User: The target is the Fe-S protein YdhL (DUF1289 family) from Comamonadaceae.

Target sequence: MTEQVDKPVELPVASPAPLAARTKQVRVTGAFAADYADIVPSPCVSLCKMNADRSHCIGCYRSIDEIRAWSKADTAERQQIWLQALGRAGLGTNGRPLLPTV

Starting minibinder: SSVKEEIRRNAEELLRIVREYGISPEVIRKIIEYVERVRRLAERLPEGSESARIALEMARDVAENLKKGRLDVLADAPHILMAIVTILEMD

Structure prediction before any mutation:
């Protein structure tokens, strides 16, 4: 049976919740501290698909350029990538919304 | 099926494996295997396309870092492969 293949273009909607949870895990390691000198864990949450306009990942909120740069990035650069991704998601380094939740 | 379609299929399969099983020695071997498959496929992309050039650079970079034992890159590898897919779809 040939189903209707007119899937609505229901790309997975970007959601900050997986990144919020990941941020809390990574915060416990001290990775957001200015004097951190070890490997910054990746923000990847295994939702490795870009949003509809391809500006960022639906899970980790990194842009393609940031994903591309990750392997070559040093500790400070990885922290910057984290901050940019968190900013797109509306989150702080504590994994909580930057805006009040009502 | 085109080279791009084969890259997509391999990238998606690796992502599915990592999501289902997590990171283990067996999955690490799969990550290395699939990254190398995608690198070989990317070598066959048409020259002259900026998308293809970027995709090949990314594929070579992740493969080289895995050969060097960069465990921090290993965790990001499925995401890198899916970014390659996205770049190739942009035309």
């Amino acid at each position: 049976m040939t189903e209707q293949v007119d899937k609505p273009v229901e790309l997975p909607v970007a959601s900050p919740a997986p990144l919020a949870a990941r941020t809390k895990q990574v915060r416990v390691t001290g990775a957001f501290a200015a004097d951190y000198a070890d490997i910054v864990p990746s923000p990847c949450v295994s939702l490795c698909k870009m949003n509809a306009d391809r500006s960022h990942c639906i899970g980790c909120y990194r842009s393609i350029d940031e994903i591309r740069a990750w392997s070559k990035a040093d500790t400070a650069e990885r922290q910057q990538i984290w901050l940019q991704a968190l900013g797109r998601a509306g989150l702080g380094t504590n994994g909580r919304p930057l805006l009040p939740t009502v | 099926s085109s080279v791009k379609e084969e890259i997509r299929r391999n990238a998606e399969e690796l992502l599915r494996i990592v999501r289902e099983y997590g990171i283990s020695p067996e999955v690490i071997r799969k990550i290395i295997e699939y990254v190398e498959r995608v690198r070989r496929l990317a070598e066959r992309l048409p020259e002259g396309s900026e998308s293809a050039r970027i995709a090949l650079e990314m594929a070579r970079d992740v493969a080289e870092n895995l050969k060097k034992g960069r465990l921090d890159v290993l965790a990001d590898a499925p995401h890198i492969l899916m970014a390659i897919v996205t770049i190739l779809e942009m035309d």

All structures and effects on binding are computed rather than measured, reflecting how a structure prediction model judges the interface.

The first design changes the binder's D to Y at position 76, H to A at 79 and T to I at 86. What happens?

Reply: On binder helix 4, D76 hydrogen-bonds to target S42, forms a salt bridge with R62 and rests on W70. H79 sits against target C44, C48, C57, C60 and I67, and T86 against target M50 and I64. Predicted binding is greatly reduced, and no reliable pose emerges. Losing the aspartate's polar contacts may contribute, though the edits cannot be separated.

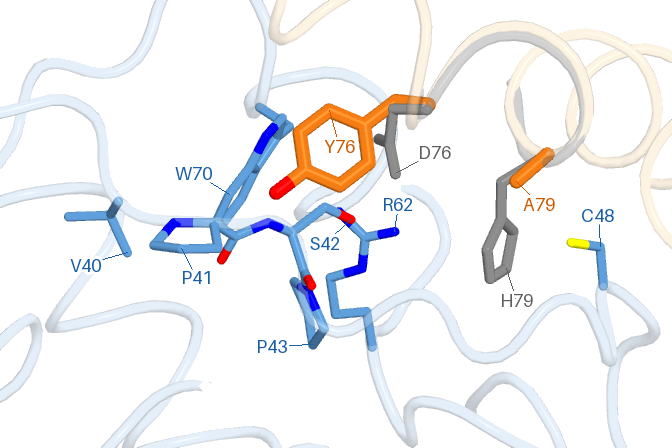
D to Y at 76 and H to A at 79 on the earlier pose, near target S42, C48 and R62, with old side chains gray, new ones orange and target residues blue. These views use one predicted model apiece and draw its polar contacts as dashes; a bond that most other predictions lack is treated as absent in the text.

User: What about I to Q at position 54, N to K at 65 and T to W at 86?

Reply: On helix 3, I54 leans on target R68 and N65 grazes target S71, while helix 4's T86 meets target M50 and I64. Predicted binding is essentially unchanged, so the start remains the working design. W86 adds target C48 and K49, and K65 hydrogen-bonds to the target's S71 backbone, but Q54 only brushes R68. Gains and losses may cancel.

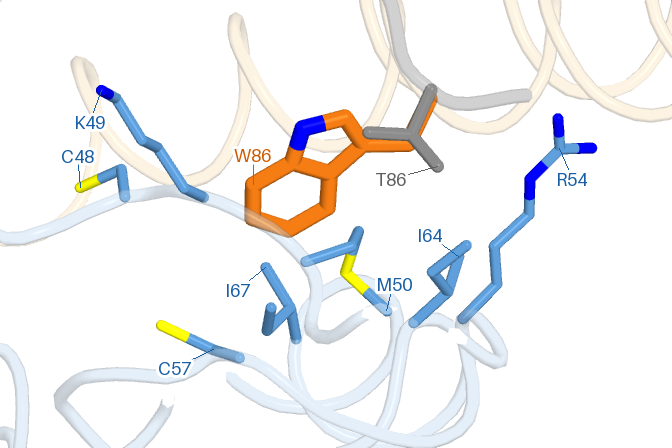
T to W at 86, with target C48, K49, M50 and I64.

User: And R to Q at position 19 with A to P at 75?

Reply: R19, on helix 1, lies against target S46, and A75, on helix 4, has no lasting contact. The design ranks about level and is set aside. Q19 hydrogen-bonds to the target's S46 backbone and P75 skims target C44, apparently for little net benefit.

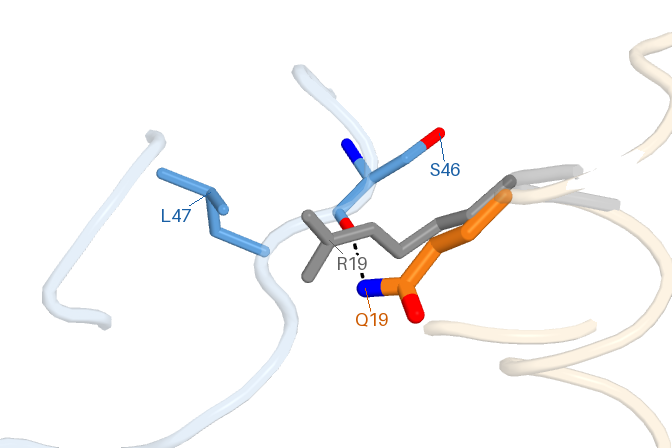
R to Q at 19, with target S46 and L47.

User: How about L to Y at position 15, E to L at 57 and V to L at 73?

Reply: L15 touches target S46 and C48, E57 forms salt bridges with target R68 and K72, and loop residue V73 meets target S71. This is a poorer predicted binder, with uncertain placement. Lost charge pairing or crowding by the larger side chains could be responsible.

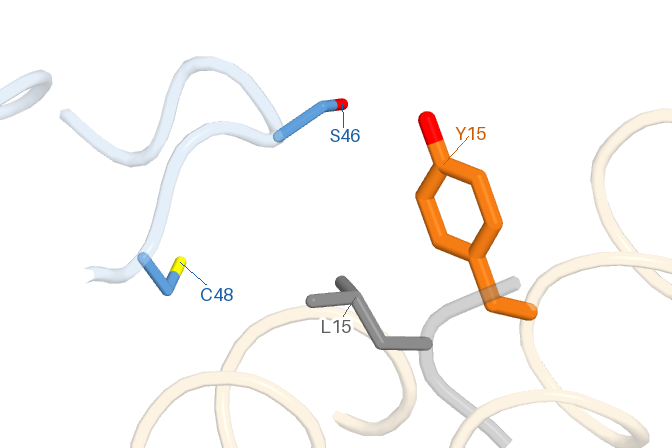
L to Y at 15, with target S46 and C48.

User: What do K to R at position 67 and H to Q at 79 do?

Reply: Binder K67, on helix 3, has no stable contact, while H79 faces the target's four clustered cysteines and I67. Predicted affinity increases sharply, and this becomes the working design. Q79 keeps those partners except C60 and hydrogen-bonds to target R62, while R67 stays uninvolved. A flexible, neutral amide may suit this patch better than a rigid ring.

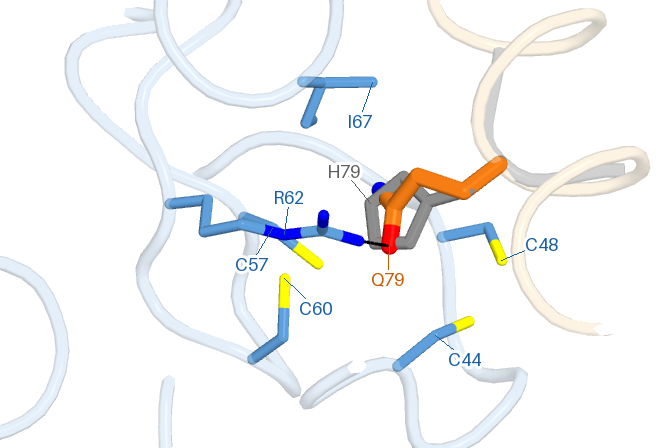
H to Q at 79, with the target's cysteines, R62 and I67.

User: What about L to R at position 56 and Q to H at 79?

Reply: L56 has no regular target partner, and Q79 bonds to target R62. The design ranks far lower. H79 regains target C60 but loses that bond, and R56 makes no lasting contact. Binder D61 also trades target S71 for K72. The reversal supports glutamine as the source of the previous gain, although R56 could affect the fold.

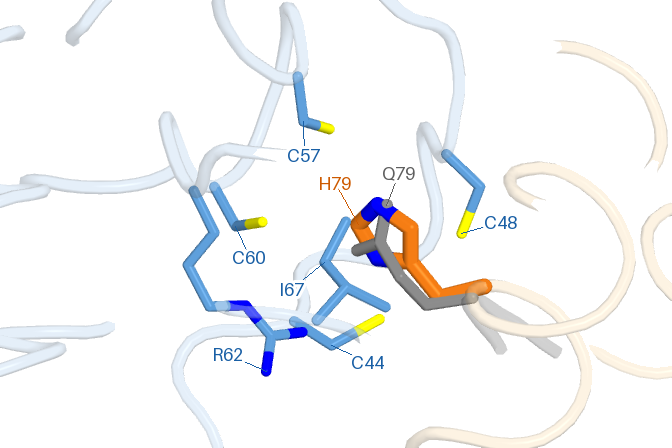
Q to H at 79, with the target's cysteines and R62.

User: And R to W at position 19 with D to K at 76?

Reply: R19 rests on target S46, and D76 engages target S42, R62 and W70. Predicted affinity decreases steeply, leaving no dependable pose. Lysine would put a positive charge beside target R62, a plausible cause, though the tryptophan may also interfere.

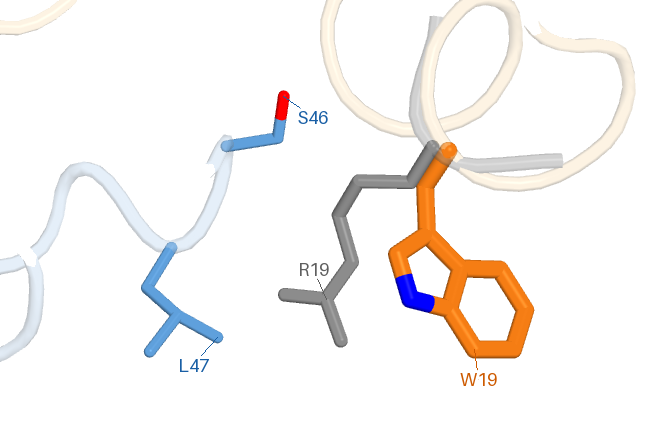
R to W at 19 on the earlier pose, with target S46 and L47.

User: How do R to K at position 19 and D to E at 61 fare?

Reply: R19 touches target S46, and D61, on helix 3, hydrogen-bonds to target S71. The design is predicted to bind much worse. K19 still touches S46, while E61 leaves S71 for a salt bridge with target K72. Both edits preserve charge, so side-chain length or shape probably matters.

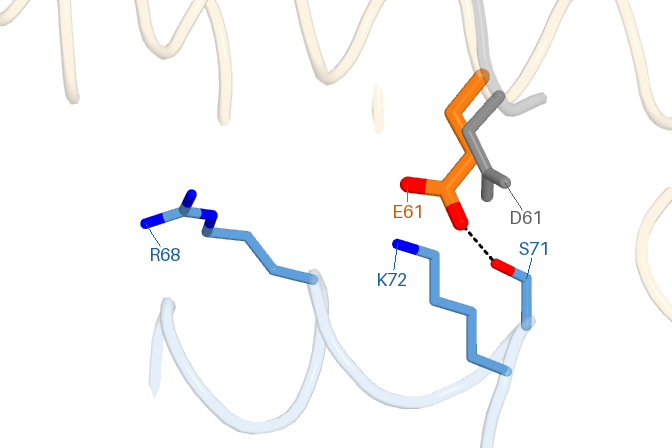
D to E at 61, with target R68, S71 and K72.

User: What about I to T at position 54 and E to R at 89?

Reply: I54 lies against target R68, and E89, late in helix 4, grazes target R54. Predicted binding is strongly reduced. T54 still meets R68, but R89 has no lasting contact. Threonine offers less nonpolar surface, and the new arginine may be repelled by target R54.

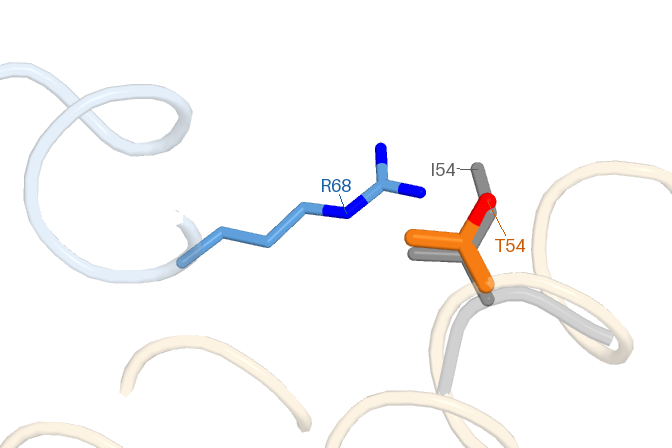
I to T at 54, with target R68.

User: And A to I at position 75 with D to N at 76?

Reply: A75 now brushes target S42 and C44, while D76 holds target S42, R62 and W70. This is a much poorer predicted binder, without a trustworthy pose. Asparagine has aspartate's shape but cannot form its salt bridge, and isoleucine may crowd the site.

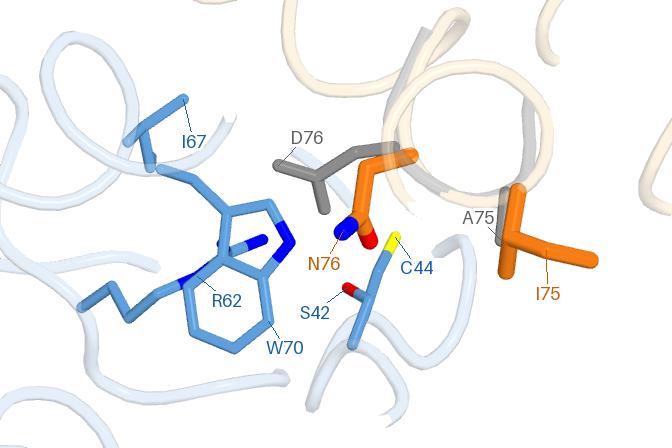
D to N at 76 and A to I at 75 on the earlier pose, with target S42, C44 and R62.

User: What if D to N at position 76 comes with A to I at 83?

Reply: D76 pairs with target R62, and A83 lightly touches target I67. The design ranks far lower and cannot be placed reliably. The shared edit suggests the charge at 76 matters, but both designs also add a bulky isoleucine.

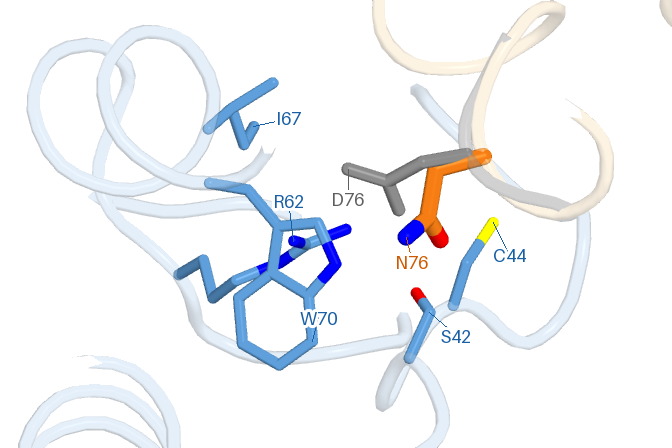
D to N at 76 on the earlier pose, with target S42, R62 and W70.

User: How about I to E at position 54 and D to Q at 61?

Reply: I54 rests on target R68, and D61 bonds to target S71. Predicted affinity decreases. E54 hardly reaches R68, Q61 shifts onto target K72, and binder E57 loses its salt bridge to R68. Nonpolar contact with that arginine may be worth more than another nearby acid, though losing the S71 bond could also explain it.

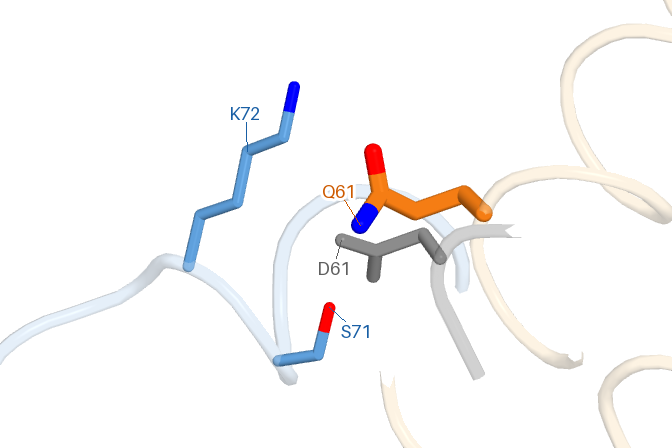
D to Q at 61, with target S71 and K72.

User: And D to E at position 61 with Q to R at 79?

Reply: D61 bonds to target S71, and Q79 to target R62 beside the cysteines. Predicted binding is greatly reduced, with no convincing pose. Arginine may be too long, and too positive near R62, while glutamate at 61 has already accompanied one large drop.

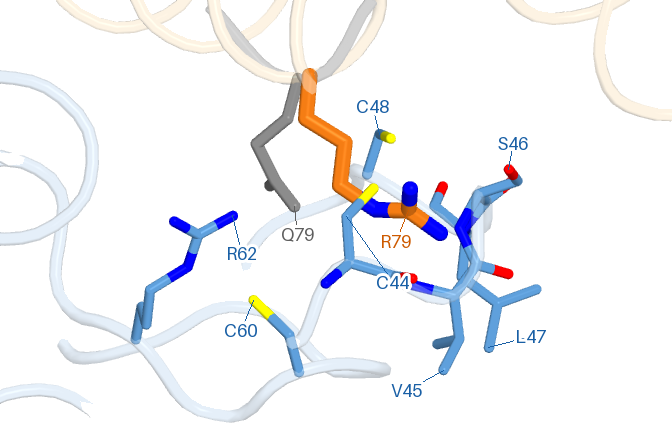
Q to R at 79 on the earlier pose, with target C44, C48, C60 and R62.

User: What do E to P at position 47 and A to P at 75 do?

Reply: E47 sits in a binder loop without a target partner, and A75 skims target S42 and C44. Predicted binding is improved, making this the working design. P47 remains uninvolved, P75 just reaches C44, and binder D61 gains a salt bridge with target K72. The prolines may stiffen the backbone, since their own contacts explain little. P75 also appeared in an earlier neutral design, so it cannot simply take the credit.

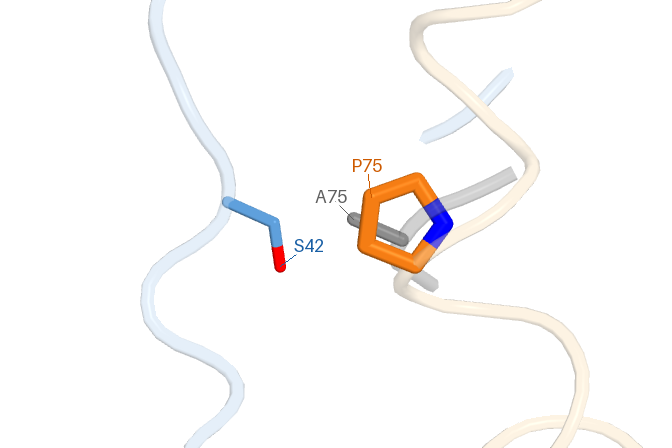
A to P at 75, with target S42.

User: What about R to Q at position 19, I to F at 23 and V to L at 62?

Reply: R19 now both rests on target S46 and hydrogen-bonds to its backbone. I23, in a loop, and V62, on helix 3, lack stable contacts. This is a better predicted binder and becomes the working design. Q19 keeps the backbone bond, F23 grazes S46, and binder L62 stays off the target. Q19 brought no evident gain earlier, so the larger nonpolar residues may be helping the binder's own packing.

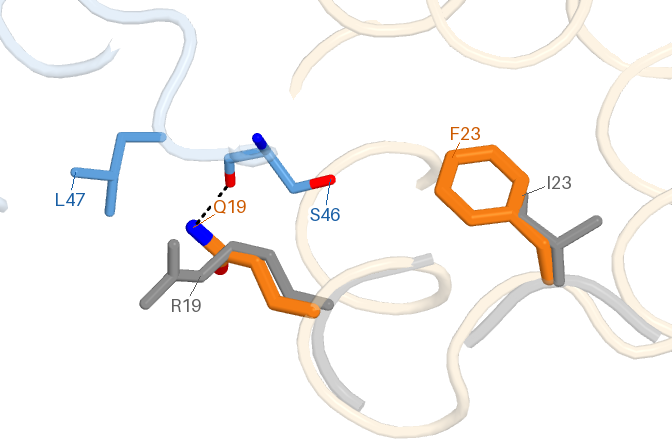
R to Q at 19 and I to F at 23, with target S46 and L47.

User: And F to Q at position 23 with E to W at 57?

Reply: F23 brushes target S46, and E57 now only skims target R68. Predicted affinity decreases sharply, and the pose is uncertain. Such light contacts hardly explain this, but lost internal packing or a bulky ring replacing an acid near R68 might.

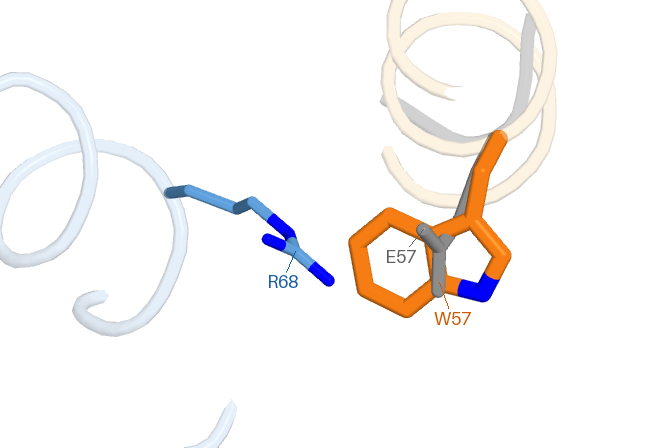
E to W at 57, with target R68.

User: How about F to L at position 23, A to L at 42 and Q to H at 79?

Reply: F23 grazes target S46, A42 on binder helix 2 has no target partner, and Q79 now lies against target C48 and I67. The design is predicted to bind far worse. Neither leucine engages the target, while H79 meets the clustered cysteines and I67 and even hydrogen-bonds to target R62. That bond alone therefore seems not to explain glutamine's apparent advantage. The ring may fit poorly, or the leucines may disturb the fold.

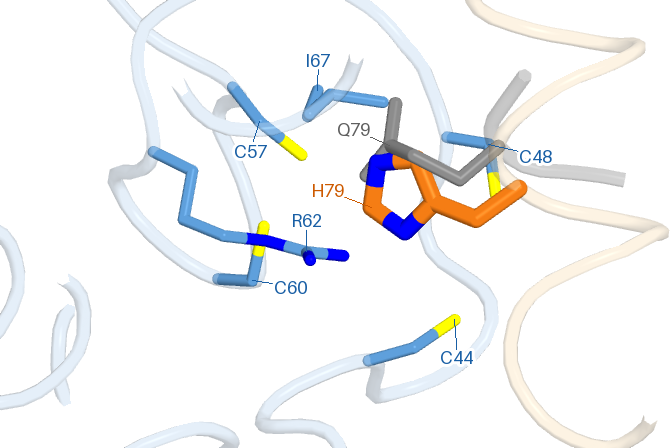
Q to H at 79, with the target's cysteines, R62 and I67.

User: And R to A at position 8 with A to S at 83?

Reply: R8, on helix 1, has no lasting contact, and A83 just reaches target I67. The design ranks far lower, with no reliable placement. The contacts offer little explanation, though a hydroxyl may be unwelcome beside the target's isoleucines.

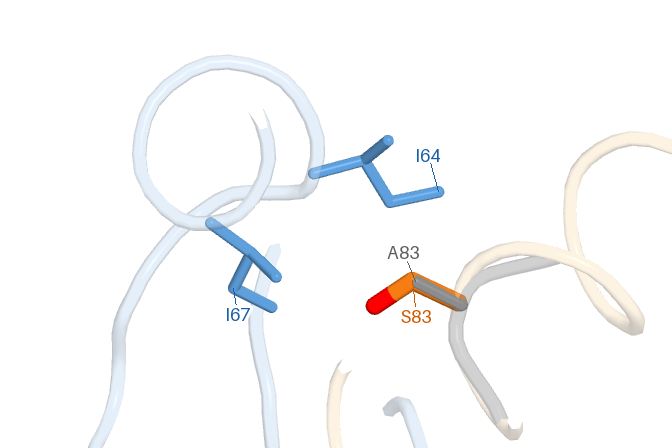
A to S at 83 on the earlier pose, with target I64 and I67.

User: Which design ranks highest overall?

Reply: It is the working design carrying Q19, F23, P47, L62, R67, P75 and Q79. It is predicted to bind far better than the start, with a confidently modelled interface.

Final sequence: SSVKEEIRRNAEELLRIVQEYGFSPEVIRKIIEYVERVRRLAERLPPGSESARIALEMARDLAENLRKGRLDVLPDAPQILMAIVTILEMD

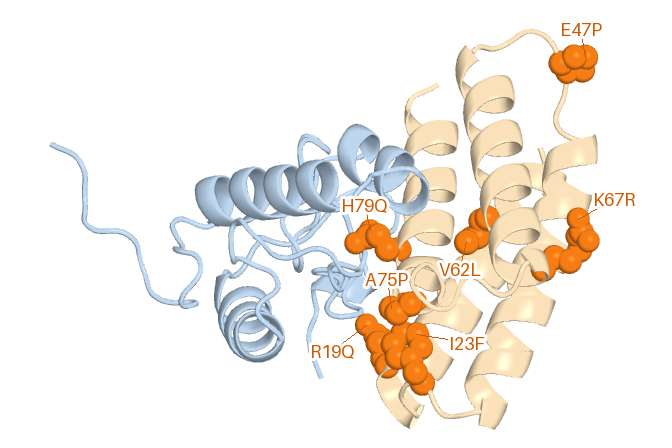
The final complex, with the target pale blue, the binder pale orange and side chains that differ from the start as orange spheres.

User: What does this target want from a binder?

Reply: Every design combines edits, so individual preferences are inferred. On helix 4, the predictions favor aspartate at 76, facing target S42, R62 and W70, and glutamine at 79, against target C48 and I67. Binder M82, T86 and I87 cover target C48, M50 and I64, while binder E89 and M90 meet target R54.

On helix 3, they favor nonpolar I54 and M58 along target R68, a short acid at 61 near target S71 and K72, and a hydrogen-bonding residue at 65 for S71. In the following loop, binder R70 and V73 also meet S71, and D72 pairs with target R78. On helix 1, L15 covers target S46 and C48, and Q19 bonds to the S46 backbone. Prolines at 47 and 75 and larger nonpolar residues at 23 and 62 may support the fold.

The predictions disfavor removing the charge at 76, placing histidine, alanine or arginine at 79, lengthening residue 61, and replacing A83 or the acids at 57 and 89. Extra contacts alone do not ensure better predicted binding, and side chains of suitable size and charge appear to count for more.